# Mutating a minibinder against a putative pre-16S rRNA nuclease

The target is a putative pre-16S rRNA nuclease from a Clostridiales bacterium.

Target sequence: MQYFRKMGIDYGKARMGVAFSDLSCTIASADHIYKTQTEEKDLQYFKSLIAQKSVNLVVFGLPLNADGTVCEMTEVVQSFANKLKDFANVEVAFQDERYTSFEAEEYLKEAGIKWEKRKELLDKVSAQIILQNYLDEHPKQ

Starting binder: SEIEEEIRQLRIVVRMLYAKLRAVERYREKFTREERRRHRRIARRRLREVYARIRELEAELARLEQ

Co-folded model of the target and the binder:
């Protein structure tokens, strides 16, 4: 039986957070921040990373207005995700991220991290939280 | 060991699940009643599953260290 990882992406116009699951798809771990380039370079970068890590599903955080309606960034993320799906021949899914910053803040606070450091770490943990929430909501993927 | 590393990772998941529960309560005006119930239900189920797995791994580790 072949095992696959899931990838989580916190998409941004300047930088993207990246997380991976373990092979049992139970635990998400933050991996790195990717500095956004051109769309063509970004797609090629993620295609290579998807192959290297044996990824079969990429979960994008879906930015939405507080009331759940779409915003400009919603469409940007959906457009990139659809292009990556075709370019890398991978499945994509979306995870509502409206509350991710609140979850990240509570997580970092529980870890005893001071407010000043929490602001620095939020971007690193956002992709992890996005992916972990997806895994928790979709067991046995 | 690999067992000790898996236990550490699962404890991170536990902390994230409690963080979700705390966020749901602290920011309850940001969630609908339905969203709050859903988040709590999923988090409580996952906590049970993760703690059960941690207990299995801790027992395995204890056996190997005898």
């Amino acid at each position: 039986m072949q095992y696959f990882r899931k990838m989580g992406i916190d998409y941004g116009k300047a930088r993207m957070g990246v997380a991976f699951s373990d092979l049992s798809c139970t635990i998400a771990s933050a991996d790195h921040i990717y500095k956004t380039q051109t769309e063509e370079k970004d797609l090629q970068y993620f295609k290579s990373l998807i192959a290297q890590k044996s990824v079969n599903l990429v979960v994008f955080g879906l930015p939405l207005n507080a009331d759940g309606t779409v915003c400009e960034m919603t469409e940007v993320v959906q457009s990139f995700a659809n292009k990556l799906k075709d370019f890398a021949n991978v499945e994509v899914a979306f995870q509502d991220e409206r509350y991710t910053s609140f979850e990240a803040e509570e997580y970092l606070k529980e870890a005893g991290i001071k407010w000043e450091k929490r602001k620095e770490l939020l971007d690193k943990v956002s992709a992890q939280i996005i992916l972990q929430n997806y895994l928790d909501e979709h067991p046995k993927q | 060991s690999e067992i000790e590393e898996e236990i550490r990772q699962l404890r991170i998941v536990v902390r994230m699940l409690y963080a979700k529960l705390r966020a749901v309560e602290r920011y309850r005006e940001k969630f609908t009643r339905e969203e709050r119930r859903r988040h709590r239900r999923i988090a409580r189920r996952r906590l049970r599953e993760v703690y059960a797995r941690i207990r299995e791994l801790e027992a395995e580790l204890a056996r190997l260290e005898q």

All structures and binding outcomes here are computed, and none has been tested by experiment.

1. The first candidate makes L10F, M16Q and K20L in the binder's first helix. L10 touches target I27, M16 nestles among target Y107, Q128, I129 and Q132, and K20 meets target E103 and hydrogen-bonds to N133. These changes sharply decrease predicted affinity. F10 keeps its contact, but Q16 loses Q128 and I129, and leucine cannot make the N133 bond. Either loss could contribute.

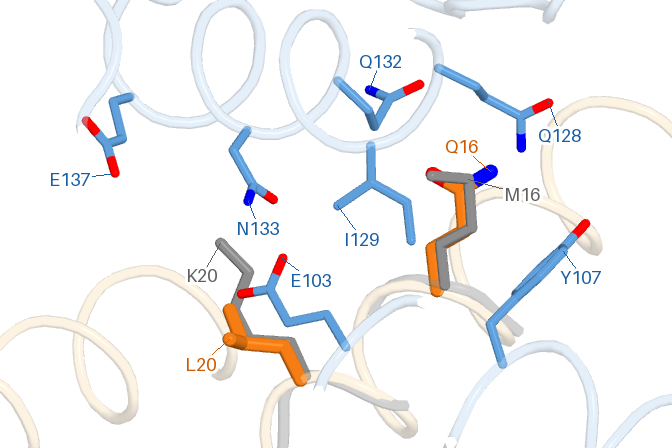
M16Q and K20L near target E103, Y107, Q128, I129, Q132 and N133, with old side chains gray, new ones orange and target residues blue. Here and below, any dashes link polar atoms that lie close in one sampled model; the text counts only contacts that most of the models share.

2. The starting design remains the current lead. Its A19 lies against target E106 and Y107, while K30 touches target Y99 and F102 and hydrogen-bonds to Y99. If the binder takes on A19M and K30L, engagement will likely be greatly impaired. M19 trades E106 for E110, L30 keeps only F102, and binder K20 and R22 also lose contacts. Methionine may crowd a space suited to alanine.

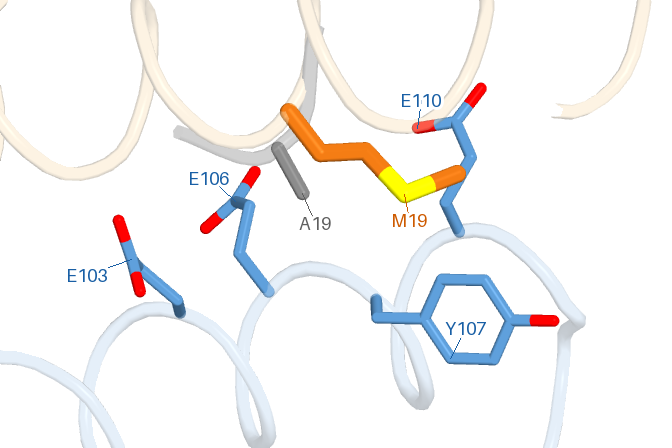
A19M beside target E103, E106, Y107 and E110.

3. M16W and A23L enlarge binder residues facing the target's Y107 and F102 regions, respectively, while E35K reverses a second-helix charge paired with target R98. Binding is expected to fall far below the current lead's. No reliable complex emerges, so crowding and charge reversal remain only possible causes.

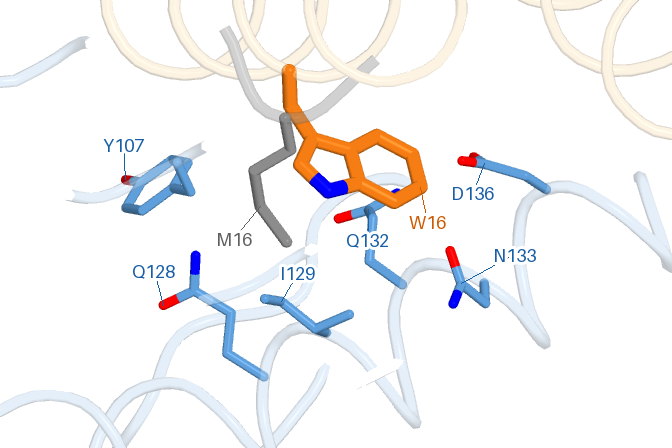
M16W near target Y107, Q128, I129 and Q132.

4. L10M alters a contact with target I27. R22K replaces a first-helix arginine that forms salt bridges with target E106 and E110 and hydrogen-bonds to the E106 backbone. Where both are made, predicted affinity slips. M10 still reaches I27, and K22 keeps the E110 bridge but neither bond to E106. Lysine preserves arginine's charge without its hydrogen-bonding geometry, though that need not explain the decline.

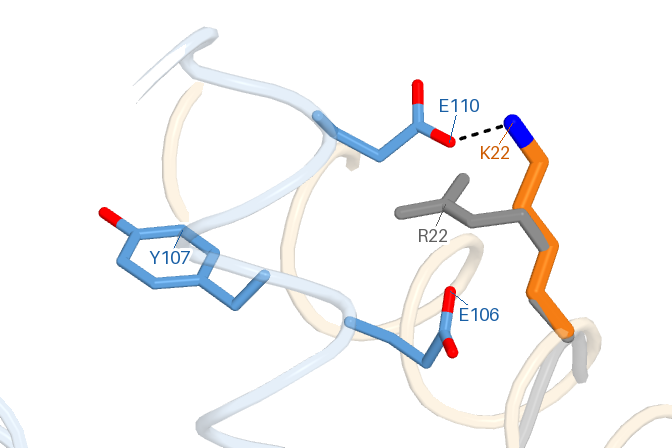
R22K beside target E106, Y107 and E110.

5. R22A shortens the same arginine, and R45S replaces a second-helix residue bonded to the backbone of target D136. The pair decreases predicted affinity. A22 merely touches E106, and S45 has no stable partner. Both seem too short to maintain the polar links, and their effects cannot be separated.

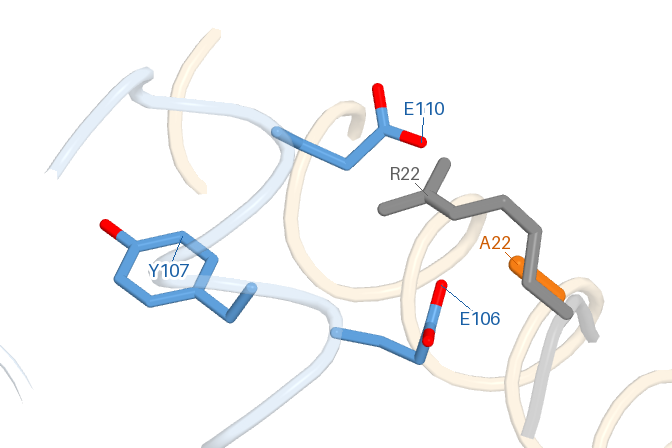
R22A near target E106, Y107 and E110.

6. Q9F, R22L and Y27F make the first helix more hydrophobic where it meets target I27, the E106/E110 pair and F102, respectively. With these mutations, engagement will likely be severely impaired. The model cannot place the binder reliably, leaving no contacts to explain the result.

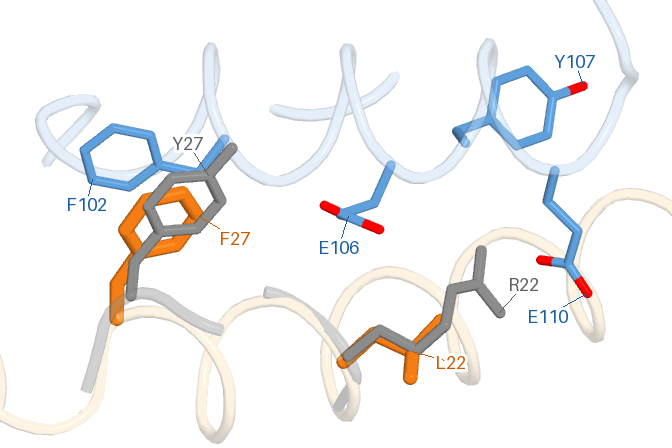
R22L and Y27F near target F102, E106 and E110.

7. K20Q and K30L remove lysines that hydrogen-bond to target N133 and Y99, respectively. Binding is expected to decrease steeply relative to the current lead. Q20 loses the N133 bond, while L30 retains the backbone hydrogen bond to Y99 but no longer rests against it. Glutamine, like leucine earlier, may be a poor substitute for lysine's reach and charge at position 20.

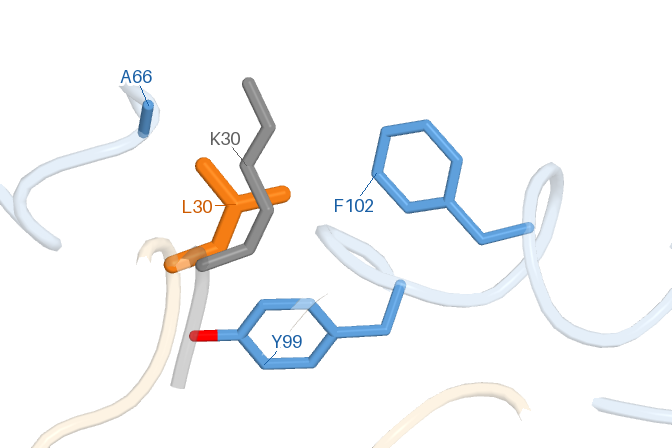
K30L near target Y99 and F102.

8. Q9G and I12Q change first-helix residues that touch target I27 and Y107, respectively. Where they are made, predicted affinity climbs substantially, and this candidate becomes the current lead. G9 only grazes I27, while Q12 hydrogen-bonds to the backbone of target A28. Less bulk at position 9 may let the helix settle, or the polar group at 12 may help, but neither mutation is tested alone.

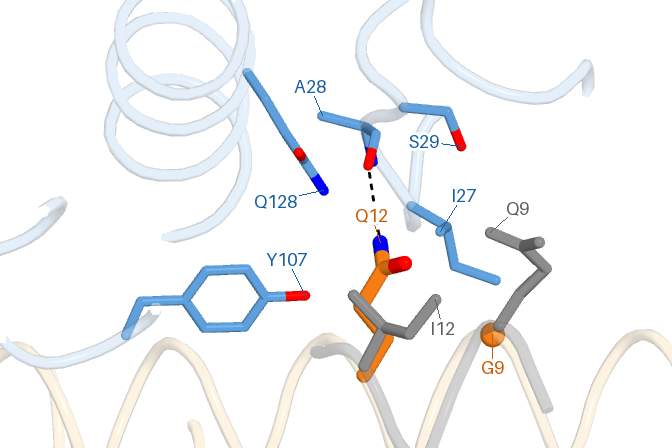
I12Q and Q9G near target I27, A28 and Y107.

9. G9Q restores glutamine beside target I27, K30E reverses the charge beside target F102, and I42V trims a second-helix contact with target E137. Together they greatly decrease predicted affinity. E30 keeps the lysine's contacts and V42 adds target D136, but Q9 presses on I27 again and binder Q12 switches its bond from A28 to Y107. This is consistent with position 9 favoring little bulk, without proving it.

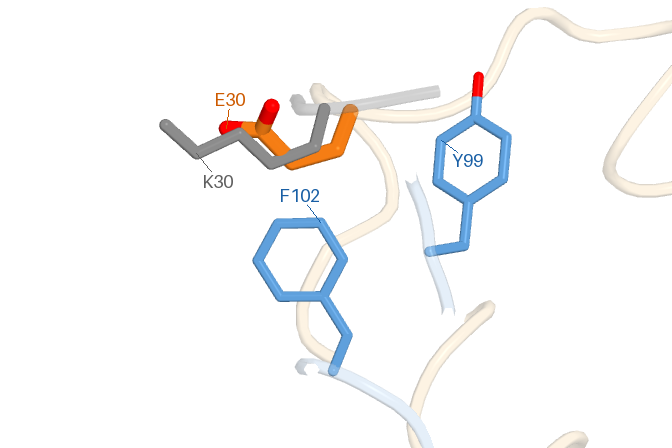
K30E beside target Y99 and F102.

10. E6H and L10I alter first-helix residues near target I27, and R22E reverses the charge paired with target E106 and E110. If the binder takes on all three, engagement will likely be roughly preserved, and the current lead stays. H6 only brushes the target and I10 keeps I27. E22 loses the salt bridges and sits near the like-charged E106, while binder Q12 loses its A28 bond. The contacts do not explain this tolerance, but suggest those links are not indispensable.

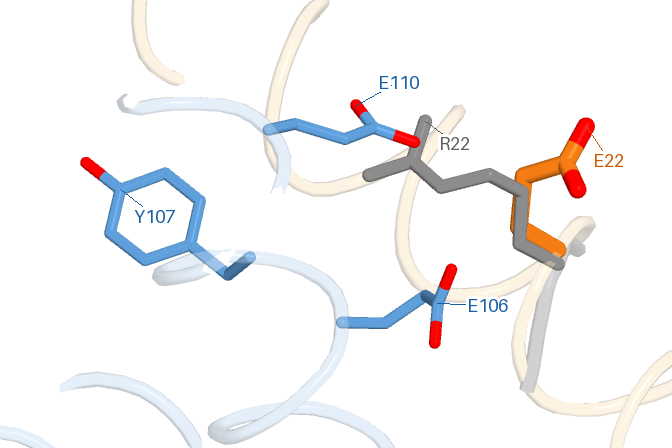
R22E beside target E106, Y107 and E110.

11. This candidate combines K30E, F31Y and R40I. K30 touches target F102 and bonds through its backbone to Y99, F31 in the binder's loop contacts Y99, and R40 in the second helix has no lasting partner. Binding is expected to increase, making this the current lead. E30 keeps F102 but loses the backbone bond, Y31 keeps Y99, and I40 makes no stable contact. Binder H39 now reaches Y99, and K20 gains a salt bridge with target E103. A subtle reseating may be responsible; K30E also appears in the much weaker candidate 9, so it cannot simply take the credit.

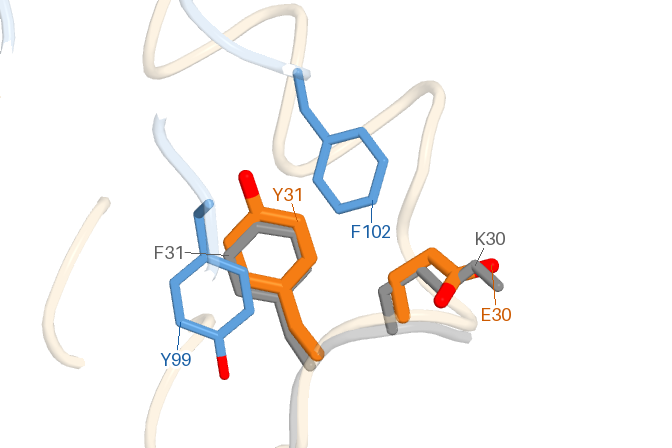
K30E and F31Y beside target Y99 and F102.

12. E6K reverses a charge at the edge of target I27, while M16F and R22Y put rings in place of flexible side chains facing target Q128/I129 and E106/E110. Where these are made, predicted affinity drops steeply. The binder shifts: F16 loses Q128, Y22 makes no polar bonds to E106, and the K20 salt bridge and H39 contact disappear. The rigid rings may fit this surface poorly.

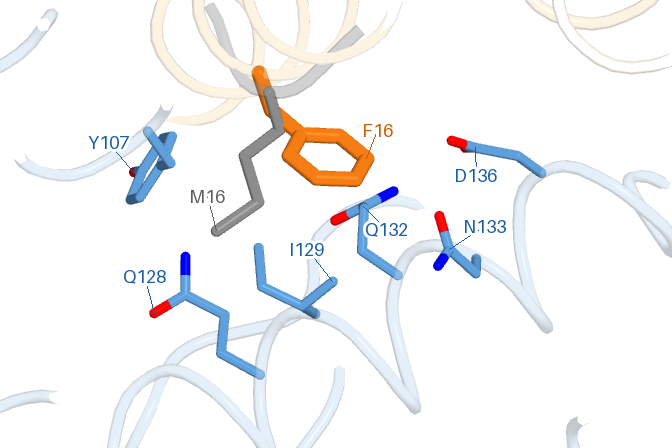
M16F near target Y107, Q128, I129 and Q132.

13. Y27E replaces a ring lying against target F102 and E106, and R46F removes a second-helix salt bridge with target D136. The changes greatly decrease predicted affinity, and no dependable binding arrangement is found. Each plausibly mismatches its surroundings, placing an acid near an acid or a nonpolar ring beside a charge.

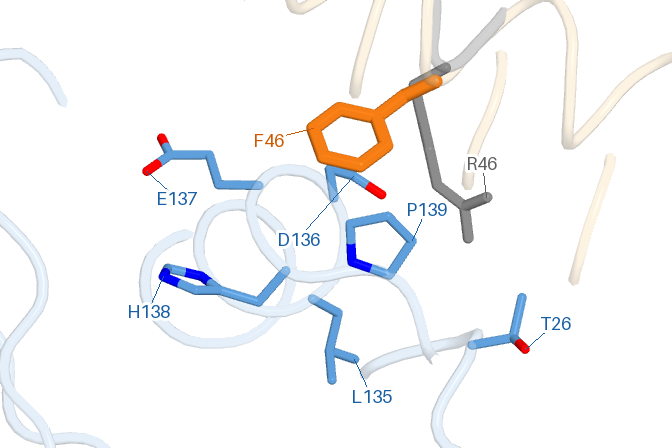
R46F near target D136, E137 and P139, with the variant overlaid on the earlier design's pose.

14. R26S removes a first-helix salt bridge with target E106, and Y27L replaces the neighboring ring against target F102. With both, engagement will likely be strongly impaired. S26 and L27 touch F102, and L27 also reaches Y99, but neither retains E106. Binder K20 moves its salt bridge from target E103 to E137. The smaller side chains may no longer hold the helix in register.

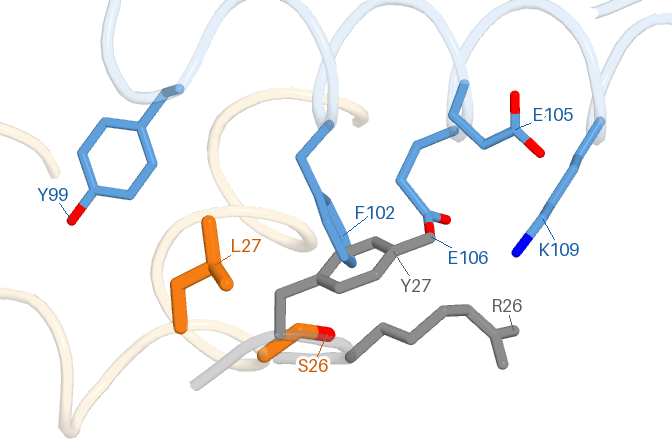
Y27L and R26S near target Y99, F102 and E106.

15. L17Q changes a first-helix residue that skims target D136, and E30D shortens the side chain touching target F102. Binding is expected to decrease relative to the current lead. Q17 gains a hydrogen bond to D136, and D30 one to target Y99. However, binder K20 loses its N133 bond, and R22 and R26 lose polar links to target E106. The new bonds apparently come at the expense of established ones.

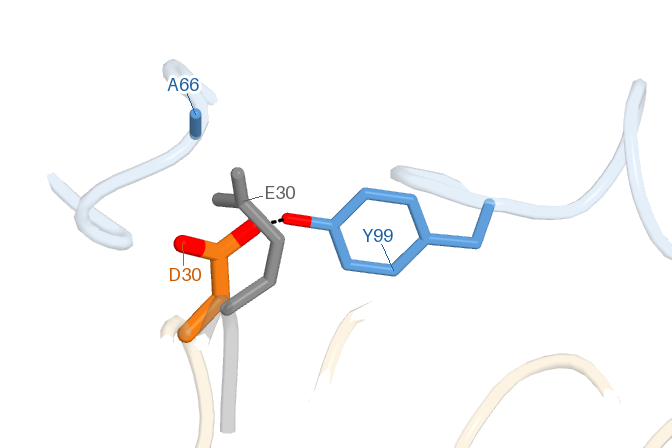
E30D near target A66 and Y99, with the old binder overlaid on the new pose.

16. R22Y and R38Y replace arginines that form salt bridges with target E106 and E137, one from each binder helix. Where both are made, predicted affinity falls sharply. No trustworthy complex is obtained, though bulky neutral rings may suit these acidic sites poorly.

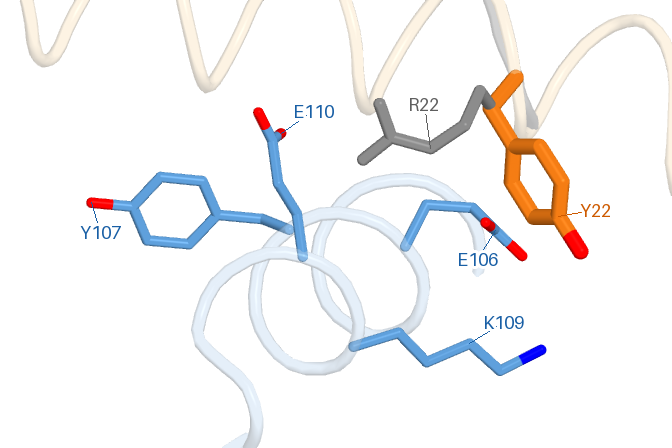
R22Y near target E106, Y107 and E110, with the variant overlaid on the earlier design's pose.

The best design is candidate 11, carrying Q9G, I12Q, K30E, F31Y and R40I. Its interface is modelled with confidence, and it is predicted to bind far better than the start.

Final binder: SEIEEEIRGLRQVVRMLYAKLRAVERYREEYTREERRRHIRIARRRLREVYARIRELEAELARLEQ

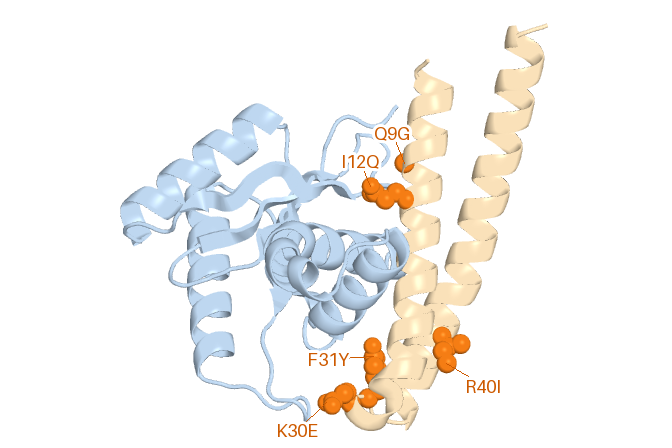
The final complex, with the target pale blue, the binder pale orange and side chains that differ from the start as orange spheres.

Because mutations come in groups, preferences at single positions are inferences. The predictions favor a first helix with glycine at 9 and glutamine at 12, near target I27 and A28, and a flexible methionine at 16 among target Y107, Q128, I129 and Q132. They favor small alanines at binder positions 19 and 23, and tyrosines at 27 and 31 against target F102 and Y99. Glutamate at 30 works in the final combination.

Along the target's acidic surface, the predictions favor long, basic binder residues: K20 for E103 and N133, R26 for E106, R38 for E137, and R45 and R46 for D136. Binder R22 also suits E106, although glutamate is tolerated there in one combination. They disfavor aromatic rings at 16 and 22, added bulk at 19 and 23, neutral replacements at 20, and new hydrogen bonds gained by disturbing the existing fit.